Tuning a nanobody against an actinomycete acyl carrier protein

The target is an acyl carrier protein from Actinomycetes, possibly a single domain of it: MNDSISARVRAIVGRLAKVDREIGGDDRLIEDLGLSSMALVELSVALESEFDLQPVGGDEAPADLATVADLEKLIAAAQSSATPAI

The starting binder is a nanobody (VHH): QVQLQESGGGLEQPGGSLRLSCATSGVTSSIRLVGWYRQAPGKQRELVATFLRIGFTIYADFVEGRFTISRDNAKNTVYLQMNGLRPEDTAVYYCHAIRYDSRTGELTEYWGQGTQVTVSS

Here is the predicted structure of the unmutated complex.
Amino acid sequence: MNDSISARVRAIVGRLAKVDREIGGDDRLIEDLGLSSMALVELSVALESEFDLQPVGGDEAPADLATVADLEKLIAAAQSSATPAI
Amino acid sequence: QVQLQESGGGLEQPGGSLRLSCATSGVTSSIRLVGWYRQAPGKQRELVATFLRIGFTIYADFVEGRFTISRDNAKNTVYLQMNGLRPEDTAVYYCHAIRYDSRTGELTEYWGQGTQVTVSS
């Protein structure tokens, strides 16, 4: 089952990638969806707004993303740890 | 204005390593993406690796795990660690950044001057 995070992420990705098909979790952001660096920034801005994300403060180990599913996992992790004490 | 200054290029043997550095300065707080492109003679500029502010990296397929992008926020510096170098990695490597103006929604690209990496055949 795609949860609400997955559906919301894929809606945003689909708008930016402008493909004529459903977005799948195995789709690679660059090689399959053709997102440019500019589109990746637009994606990040849209995701920050949609999920109320905070910028990562220069963390030593950023997540290595290739696919839509990787992006969904990053968002899900950020939502479950939603800045409870900060 | 954002300024980007690369360093660390040079000549290497196949299988060797180099670490590229990109110092960023100016209005850096609104940078959303920073990374590396490369351009070989007669070819189009292509993405190597990029880091987005929300905490993820993307590598081109040809990197095949050989290169790693990293940051030192105290120095406002981004690195590209290049291992397992091959002759086809020979190119000018450019630091690249995109600034986002949250007030206007405008995106602005910035490019460094480039640093030459040469891997002997």

Residues are numbered sequentially along each chain, without an antibody numbering scheme. All structures and binding effects described here come from computation, and none has been checked by experiment.

The site has two main parts. A target helix carrying Ser37, Met38, Leu40, Val41, Ser44 and Glu48 meets all three of the nanobody's binding loops, CDR1, CDR2 and CDR3. Nearby, the target's Pro62 to Leu65 stretch runs alongside CDR2, backbone against backbone. Each variant is compared with the baseline, the best design so far, which at first is the starting binder.

What does T57I do in CDR2? It is expected to leave affinity about the same, so the baseline stays. The binder's Thr57 hydrogen-bonds to the backbone of the target's Ala63 and Leu65. Isoleucine loses those bonds and rests on the target's Pro62 instead, so nonpolar contact may make up for the lost pairing.

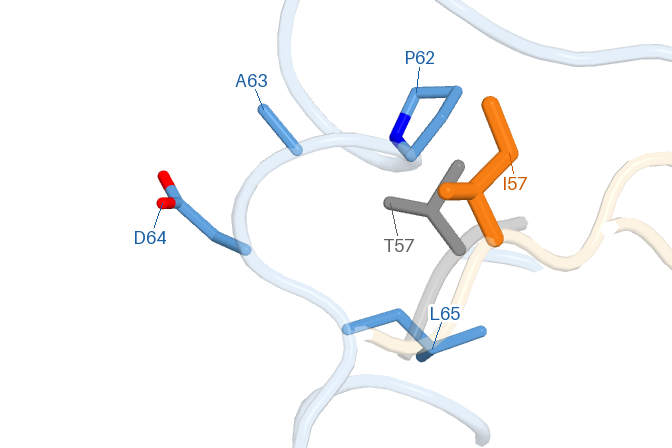
T57I is shown by the target's Pro62 to Leu65, with the old side chain gray, the new one orange and target residues blue. Only one of the repeated predictions is pictured each time, with dashes for its possible hydrogen bonds; the discussion ignores those that don't recur across predictions.

How does L52I+L107I fare, with one edit in CDR2 and one in CDR3? No real change in affinity is expected, and neither edit is kept. The binder's Ile52 touches the target's Leu40 as leucine does. Its Ile107 keeps the target's Met38 but loses Val41 and Glu42. The binder's Tyr100 and Arg32 pick up the target's Val41 and Val45, respectively, which may compensate.

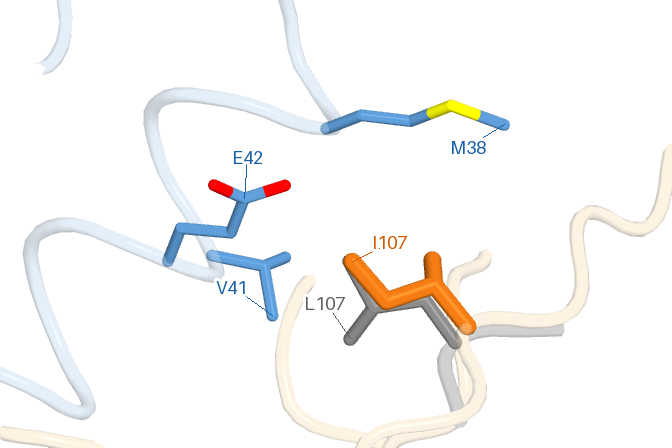
L107I is shown with the target's Met38, Val41 and Glu42.

What about T57P+I98F, in CDR2 and CDR3? This variant is expected to reduce affinity and is dropped. Proline has no backbone NH to donate, and the binder's bonds to the target's Ala63 and Leu65 give way to packing on Ala61 and Leu65. The binder's bulkier Phe98 keeps the target's Met38 and Val41 but loses Ser37. Either edit could be responsible.

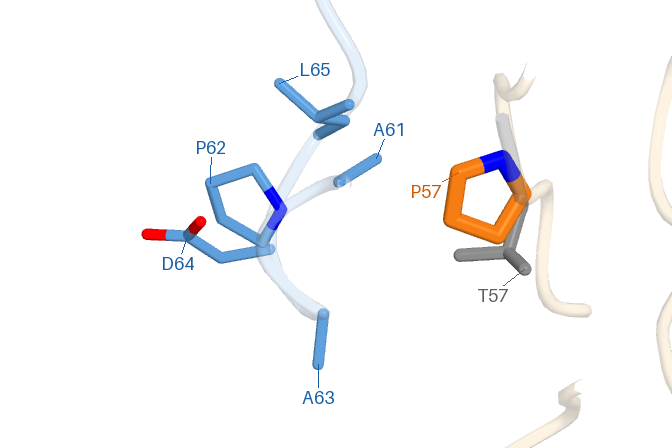
T57P is shown beside the target's Ala61 to Leu65.

What happens with T57R? The edit is expected to enhance affinity and enters the baseline. The binder's Arg57 keeps the backbone bonds to the target's Ala63 and Leu65, lies against Pro62 and forms a salt bridge with Asp64. A long, positive side chain plausibly suits this acidic spot, although the binder's Arg53 loses its own salt bridge to the target's Glu48.

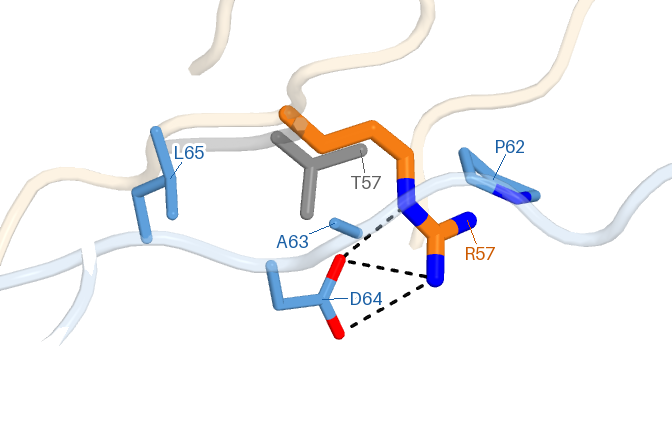
T57R is shown beside the target's Pro62, Ala63, Asp64 and Leu65.

How does CDR2 respond to L52N? Affinity is expected to fall, so leucine stays. The binder's Leu52 only grazes the target's Leu40, Val41 and Ser44, whereas asparagine hydrogen-bonds to Ser44. One such bond probably does not repay the cost of taking a polar amide out of water and placing it by two nonpolar side chains.

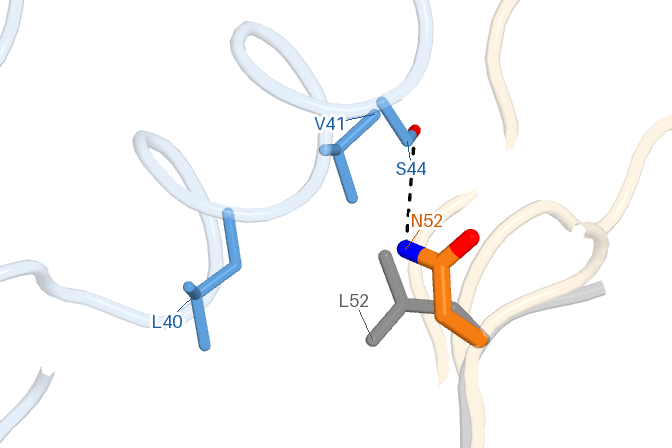
L52N is shown with the target's Leu40, Val41 and Ser44.

What follows from R57E+E109D, in CDR2 and CDR3? The pair is expected to reduce affinity sharply and is discarded. The binder's Glu57 retains the backbone pairing but replaces the salt bridge with a negative charge near the target's Asp64. Its shorter Asp109 still touches the target's Met38. Repulsion is a reasonable suspect, but the two edits are not separated.

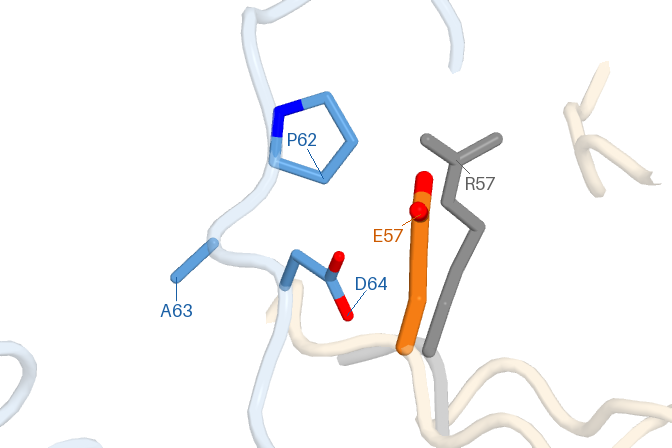
R57E is shown by the target's Pro62, Ala63 and Asp64.

What does G55S do in CDR2? Enhanced affinity is expected, and this variant becomes the baseline. Like glycine, the binder's Ser55 makes a backbone bond with the target's Ala63. The gains lie elsewhere: the binder's Arg32 hydrogen-bonds to the target's Ser44, and its Leu52 settles against Val41 and Ser44 on that helix. Serine is less flexible than glycine and may steady the loop.

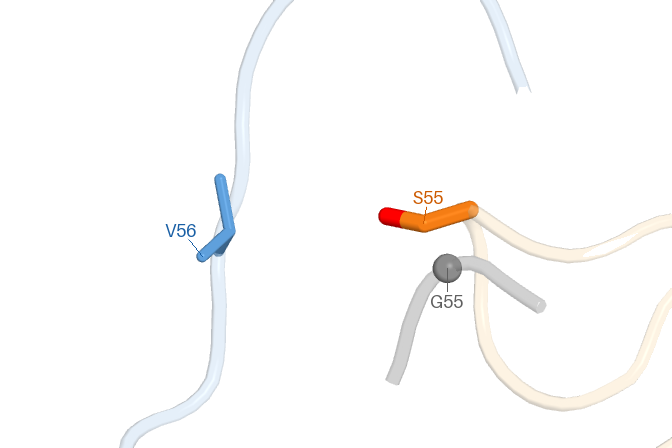
G55S is shown with the target's Val56.

How does Y59G in CDR2 turn out? It is expected to reduce affinity, and the baseline is unchanged. The binder's Tyr59 makes only faint contact with the target's Glu31 and Asp64, and glycine is similarly marginal near Ile30 and Glu31. These contacts explain little, though the tyrosine may support the nanobody's own structure.

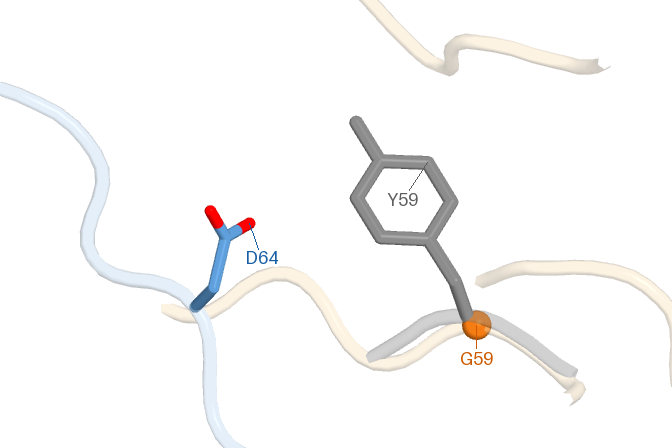
Y59G is shown near the target's Asp64.

What about the neighboring edit I58W? The expected result is lower affinity, so isoleucine remains. The binder's Ile58 sits against the target's Ile30 and Leu40. Tryptophan keeps Ile30 and hydrogen-bonds to the target's Glu31, but gives up Leu40. The binder's Arg32, Tyr37 and Leu47 also lose contacts, suggesting that the large ring disturbs the surrounding fit.

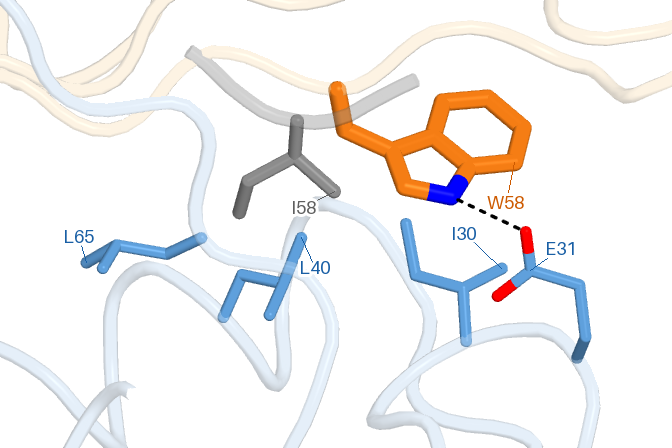
I58W is shown among the target's Ile30, Glu31, Leu40 and Leu65.

What is the effect of I98V in CDR3? Affinity is expected to hold steady, and the edit is not adopted. Although one carbon smaller, the binder's Val98 covers the same target residues, Ser37, Met38 and Val41. Either branched side chain seems sufficient for this patch of helix.

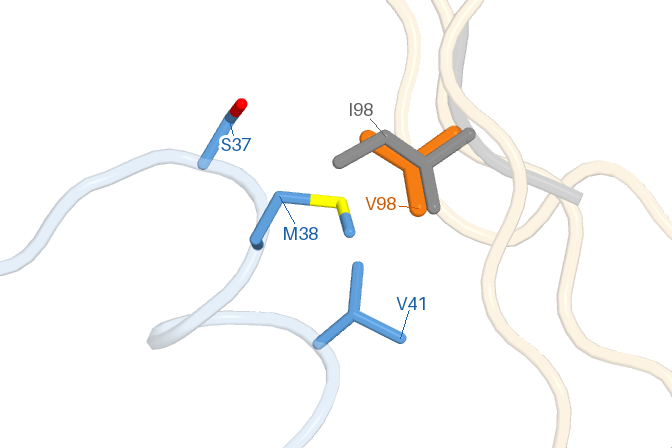
I98V is shown against the target's Ser37, Met38 and Val41.

How does I54G+F56I fare in CDR2? Together the edits are expected to enhance affinity, and both join the baseline. The binder's Ile54 only brushes the target's Val56 to Gly58, and glycine makes no lasting contact. Its Ile56 takes over the phenylalanine's contacts with the target's Leu65 and Leu74. Meanwhile the binder's Arg53 gains the target's Ser44 and Val56, and a hydrogen bond to the Gln54 backbone. Less bulk may let the loop seat better, but neither edit can be credited alone.

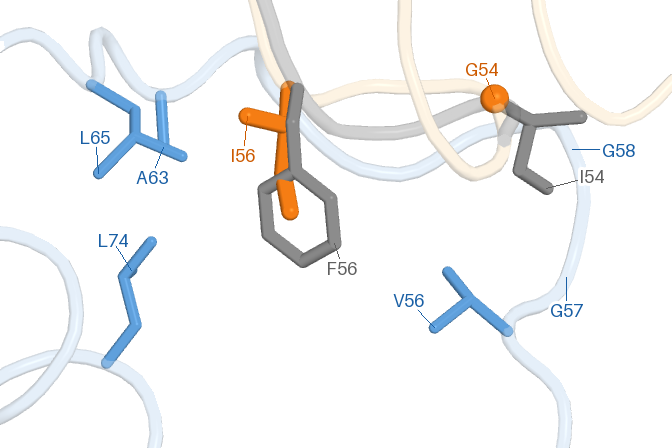
I54G+F56I is shown with the target's Val56 to Gly58, Ala63, Leu65 and Leu74.

What does L33Y do in CDR1? It is expected to reduce affinity and is set aside. At binder position 33, both leucine and tyrosine contact the target's Ser37 and Val41, while the binder's Leu47 loses the target's Ile30. The ring may shift the nanobody a little, but the local contacts offer no clear cause.

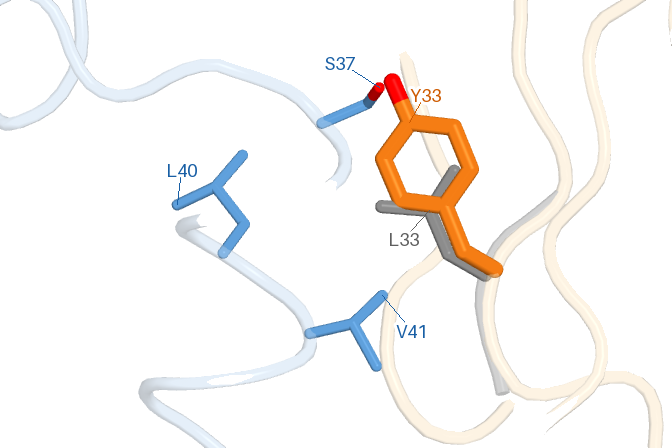
L33Y is shown by the target's Ser37, Leu40 and Val41.

What happens with R57K? The variant is expected to match the baseline in affinity, so arginine stays. The binder's Lys57 keeps the backbone pairing but loses both the Pro62 contact and the Asp64 salt bridge on the target. The binder's Arg53 and Gly54 form new bonds with the target's Glu60, perhaps balancing the loss.

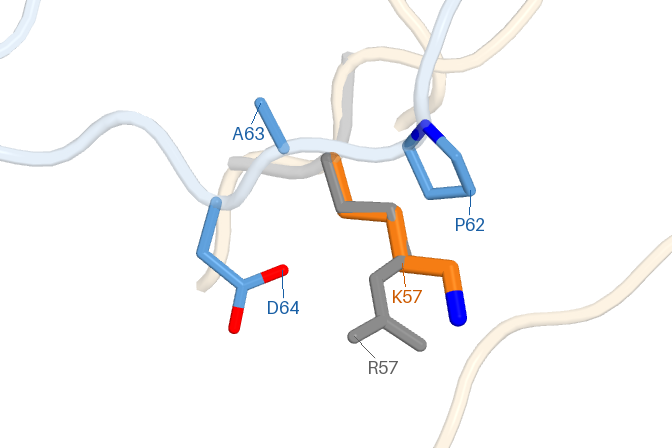
R57K is shown beside the target's Pro62, Ala63 and Asp64.

And R57T, which restores the starting residue? Little change in affinity is expected, and the baseline stands. The binder's Thr57 bonds to the backbone of the target's Ala63 and Leu65, and its Arg53 again finds the target's Glu60. Arginine's earlier advantage therefore seems to depend on the rest of the loop, with the Asp64 salt bridge dispensable here.

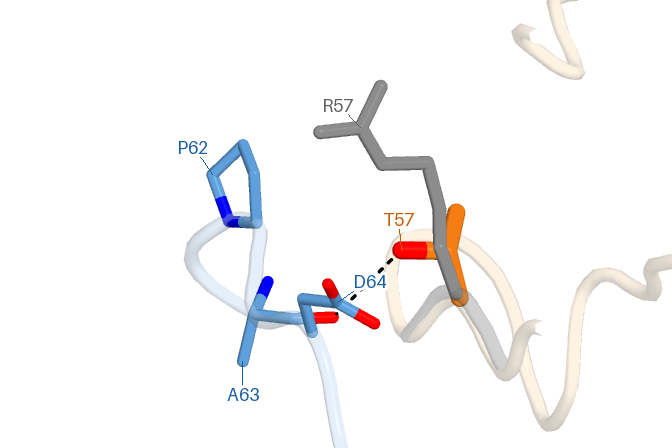
R57T is shown with the target's Pro62, Ala63 and Asp64.

How does R32K+L52I, in CDR1 and CDR2, compare? Expected affinity is essentially unchanged, and neither edit is carried forward. The binder's Lys32 preserves the contact with the target's Val41 and the salt bridge to Glu48, losing the hydrogen bond to Ser44. Its Ile52 still meets the target's Leu40, Val41 and Ser44. Both edits conserve the side chain's chemistry, which probably explains the tolerance.

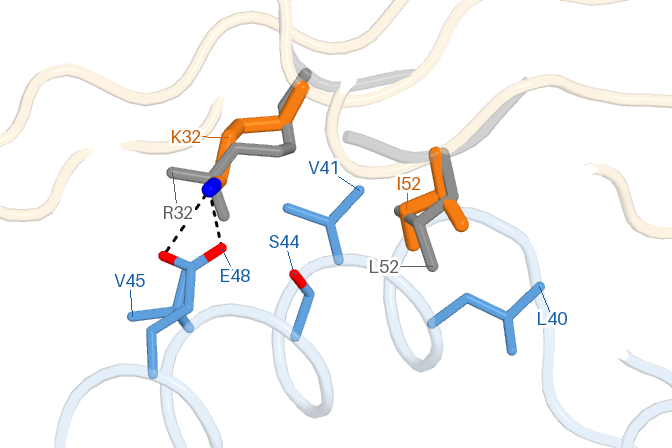
R32K+L52I is shown against the target's Leu40, Val41, Ser44, Val45 and Glu48.

What does E109Y do in CDR3? It is expected to reduce affinity greatly and is rejected. The binder's Glu109 lies against the target's Met38. With tyrosine there, the complex cannot be placed reliably, so new contacts are unknown. Crowding by the ring is only one possibility.

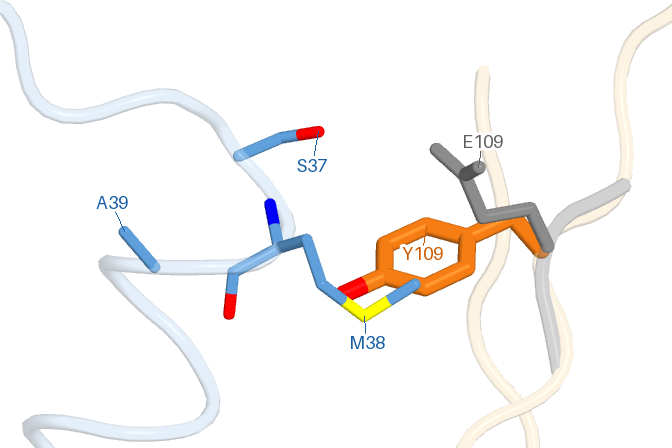
E109Y is shown near the target's Ser37, Met38 and Ala39, with the variant laid onto the baseline's pose.

What about R32A+R57Y, in CDR1 and CDR2? Affinity is expected to decline, so both arginines remain. The binder's Ala32 still touches the target's Val41 but cannot bond to Ser44 or Glu48. Its Tyr57 keeps the backbone pairing and lies on the target's Pro62 and Asp64 without a salt bridge. Since other variants tolerate losing that bridge, position 32 is the likelier cause, though it is not isolated.

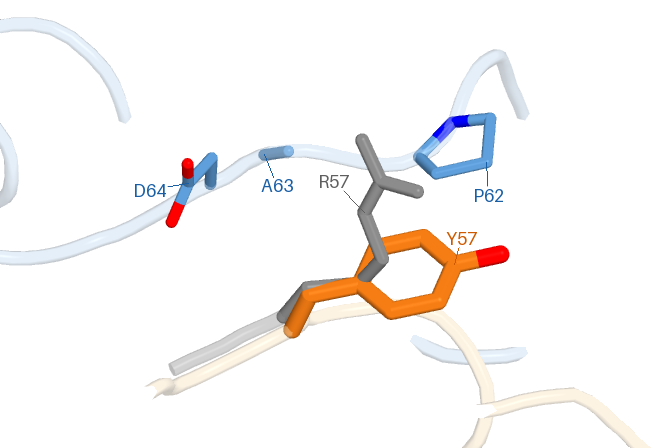
R57Y is shown by the target's Pro62, Ala63 and Asp64.

How does CDR2 take I56Y+I58P? A steep reduction in affinity is expected, and the variant is dropped. The binder's two isoleucines together cover the target's Ile30, Leu40, Leu65 and Leu74. The variant has no dependable modeled arrangement. Tyrosine could crowd this nonpolar surface, or proline could distort the binder's strand, but both explanations are conjecture.

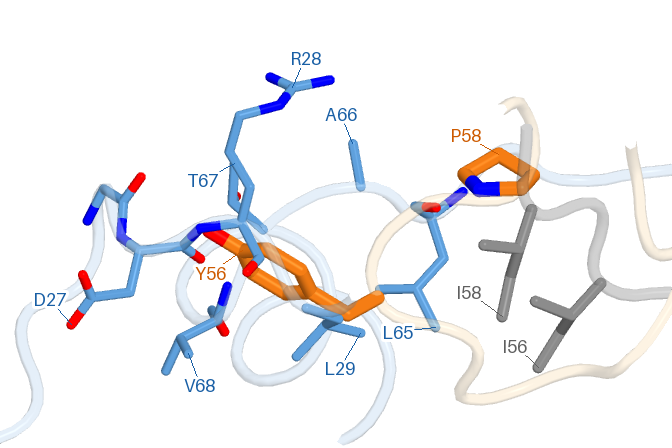
I56Y+I58P is shown near the target's Asp26 to Leu29 and Leu65 to Val68, with the variant laid onto the baseline's pose.

What does R57P do by itself? It is expected to reduce affinity severely, leaving the baseline in place. The binder's Pro57 touches the target's Pro62 and Asp64 and keeps a backbone bond to Leu65, but loses the Ala63 bond and the salt bridge. The binder's Ser55 also lets go of the target's Ala63 and Glu60. Isoleucine gives up the pairing at position 57 with no apparent cost, so proline's rigidity and its effect on the neighboring residues probably matter too.

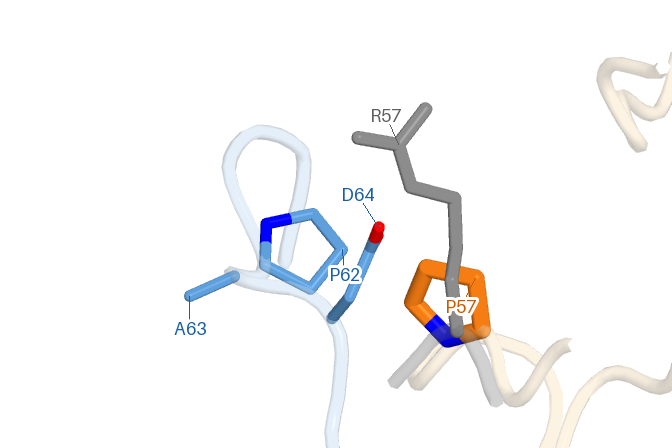
R57P is shown beside the target's Pro62, Ala63 and Asp64.

The best design overall carries I54G+G55S+F56I+T57R, all in CDR2. Its interface is modeled with confidence, and it is expected to have much higher affinity than the starting binder: QVQLQESGGGLEQPGGSLRLSCATSGVTSSIRLVGWYRQAPGKQRELVATFLRGSIRIYADFVEGRFTISRDNAKNTVYLQMNGLRPEDTAVYYCHAIRYDSRTGELTEYWGQGTQVTVSS

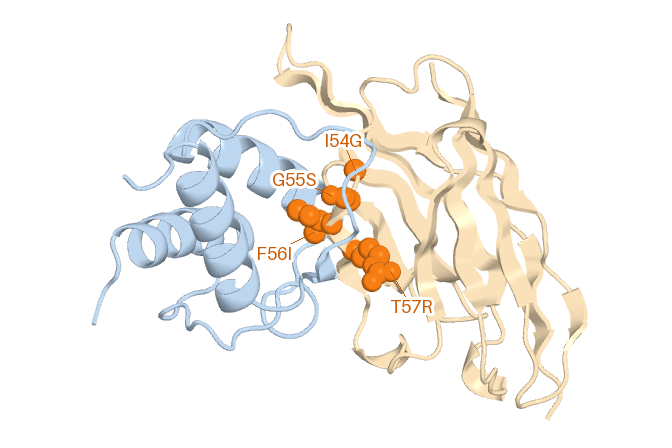
The whole final complex is shown with the target pale blue, the binder pale orange and the side chains that differ from the start as orange spheres.

What does this target want from a binder? The predictions favor a CDR2 that pairs its backbone with the target's Ala63 and Leu65, through serine at binder position 55 and a residue such as arginine at 57. Lysine or threonine serves about as well at 57 in the finished loop. Isoleucines at binder positions 56 and 58 cover the target's Ile30, Leu40, Leu65 and Leu74, with Ile56 favored in combination with Gly54.

Along the target's helix, the predictions favor modest aliphatic side chains: leucine at binder position 33, leucine or isoleucine at 52 and 107, and isoleucine or valine at 98. Positive residues at binder positions 32 and 53 complement the target's Glu48. The binder's Tyr59 and Glu109 appear worth keeping despite their limited contacts.

The predictions disfavor proline at binder position 57, asparagine at 52, glycine at 59, and the large rings tried at 33, 58 and 109. They also caution against negative charge facing the target's Asp64, removing the positive charge at binder position 32, and proline at 58, though each of these is seen only alongside another edit.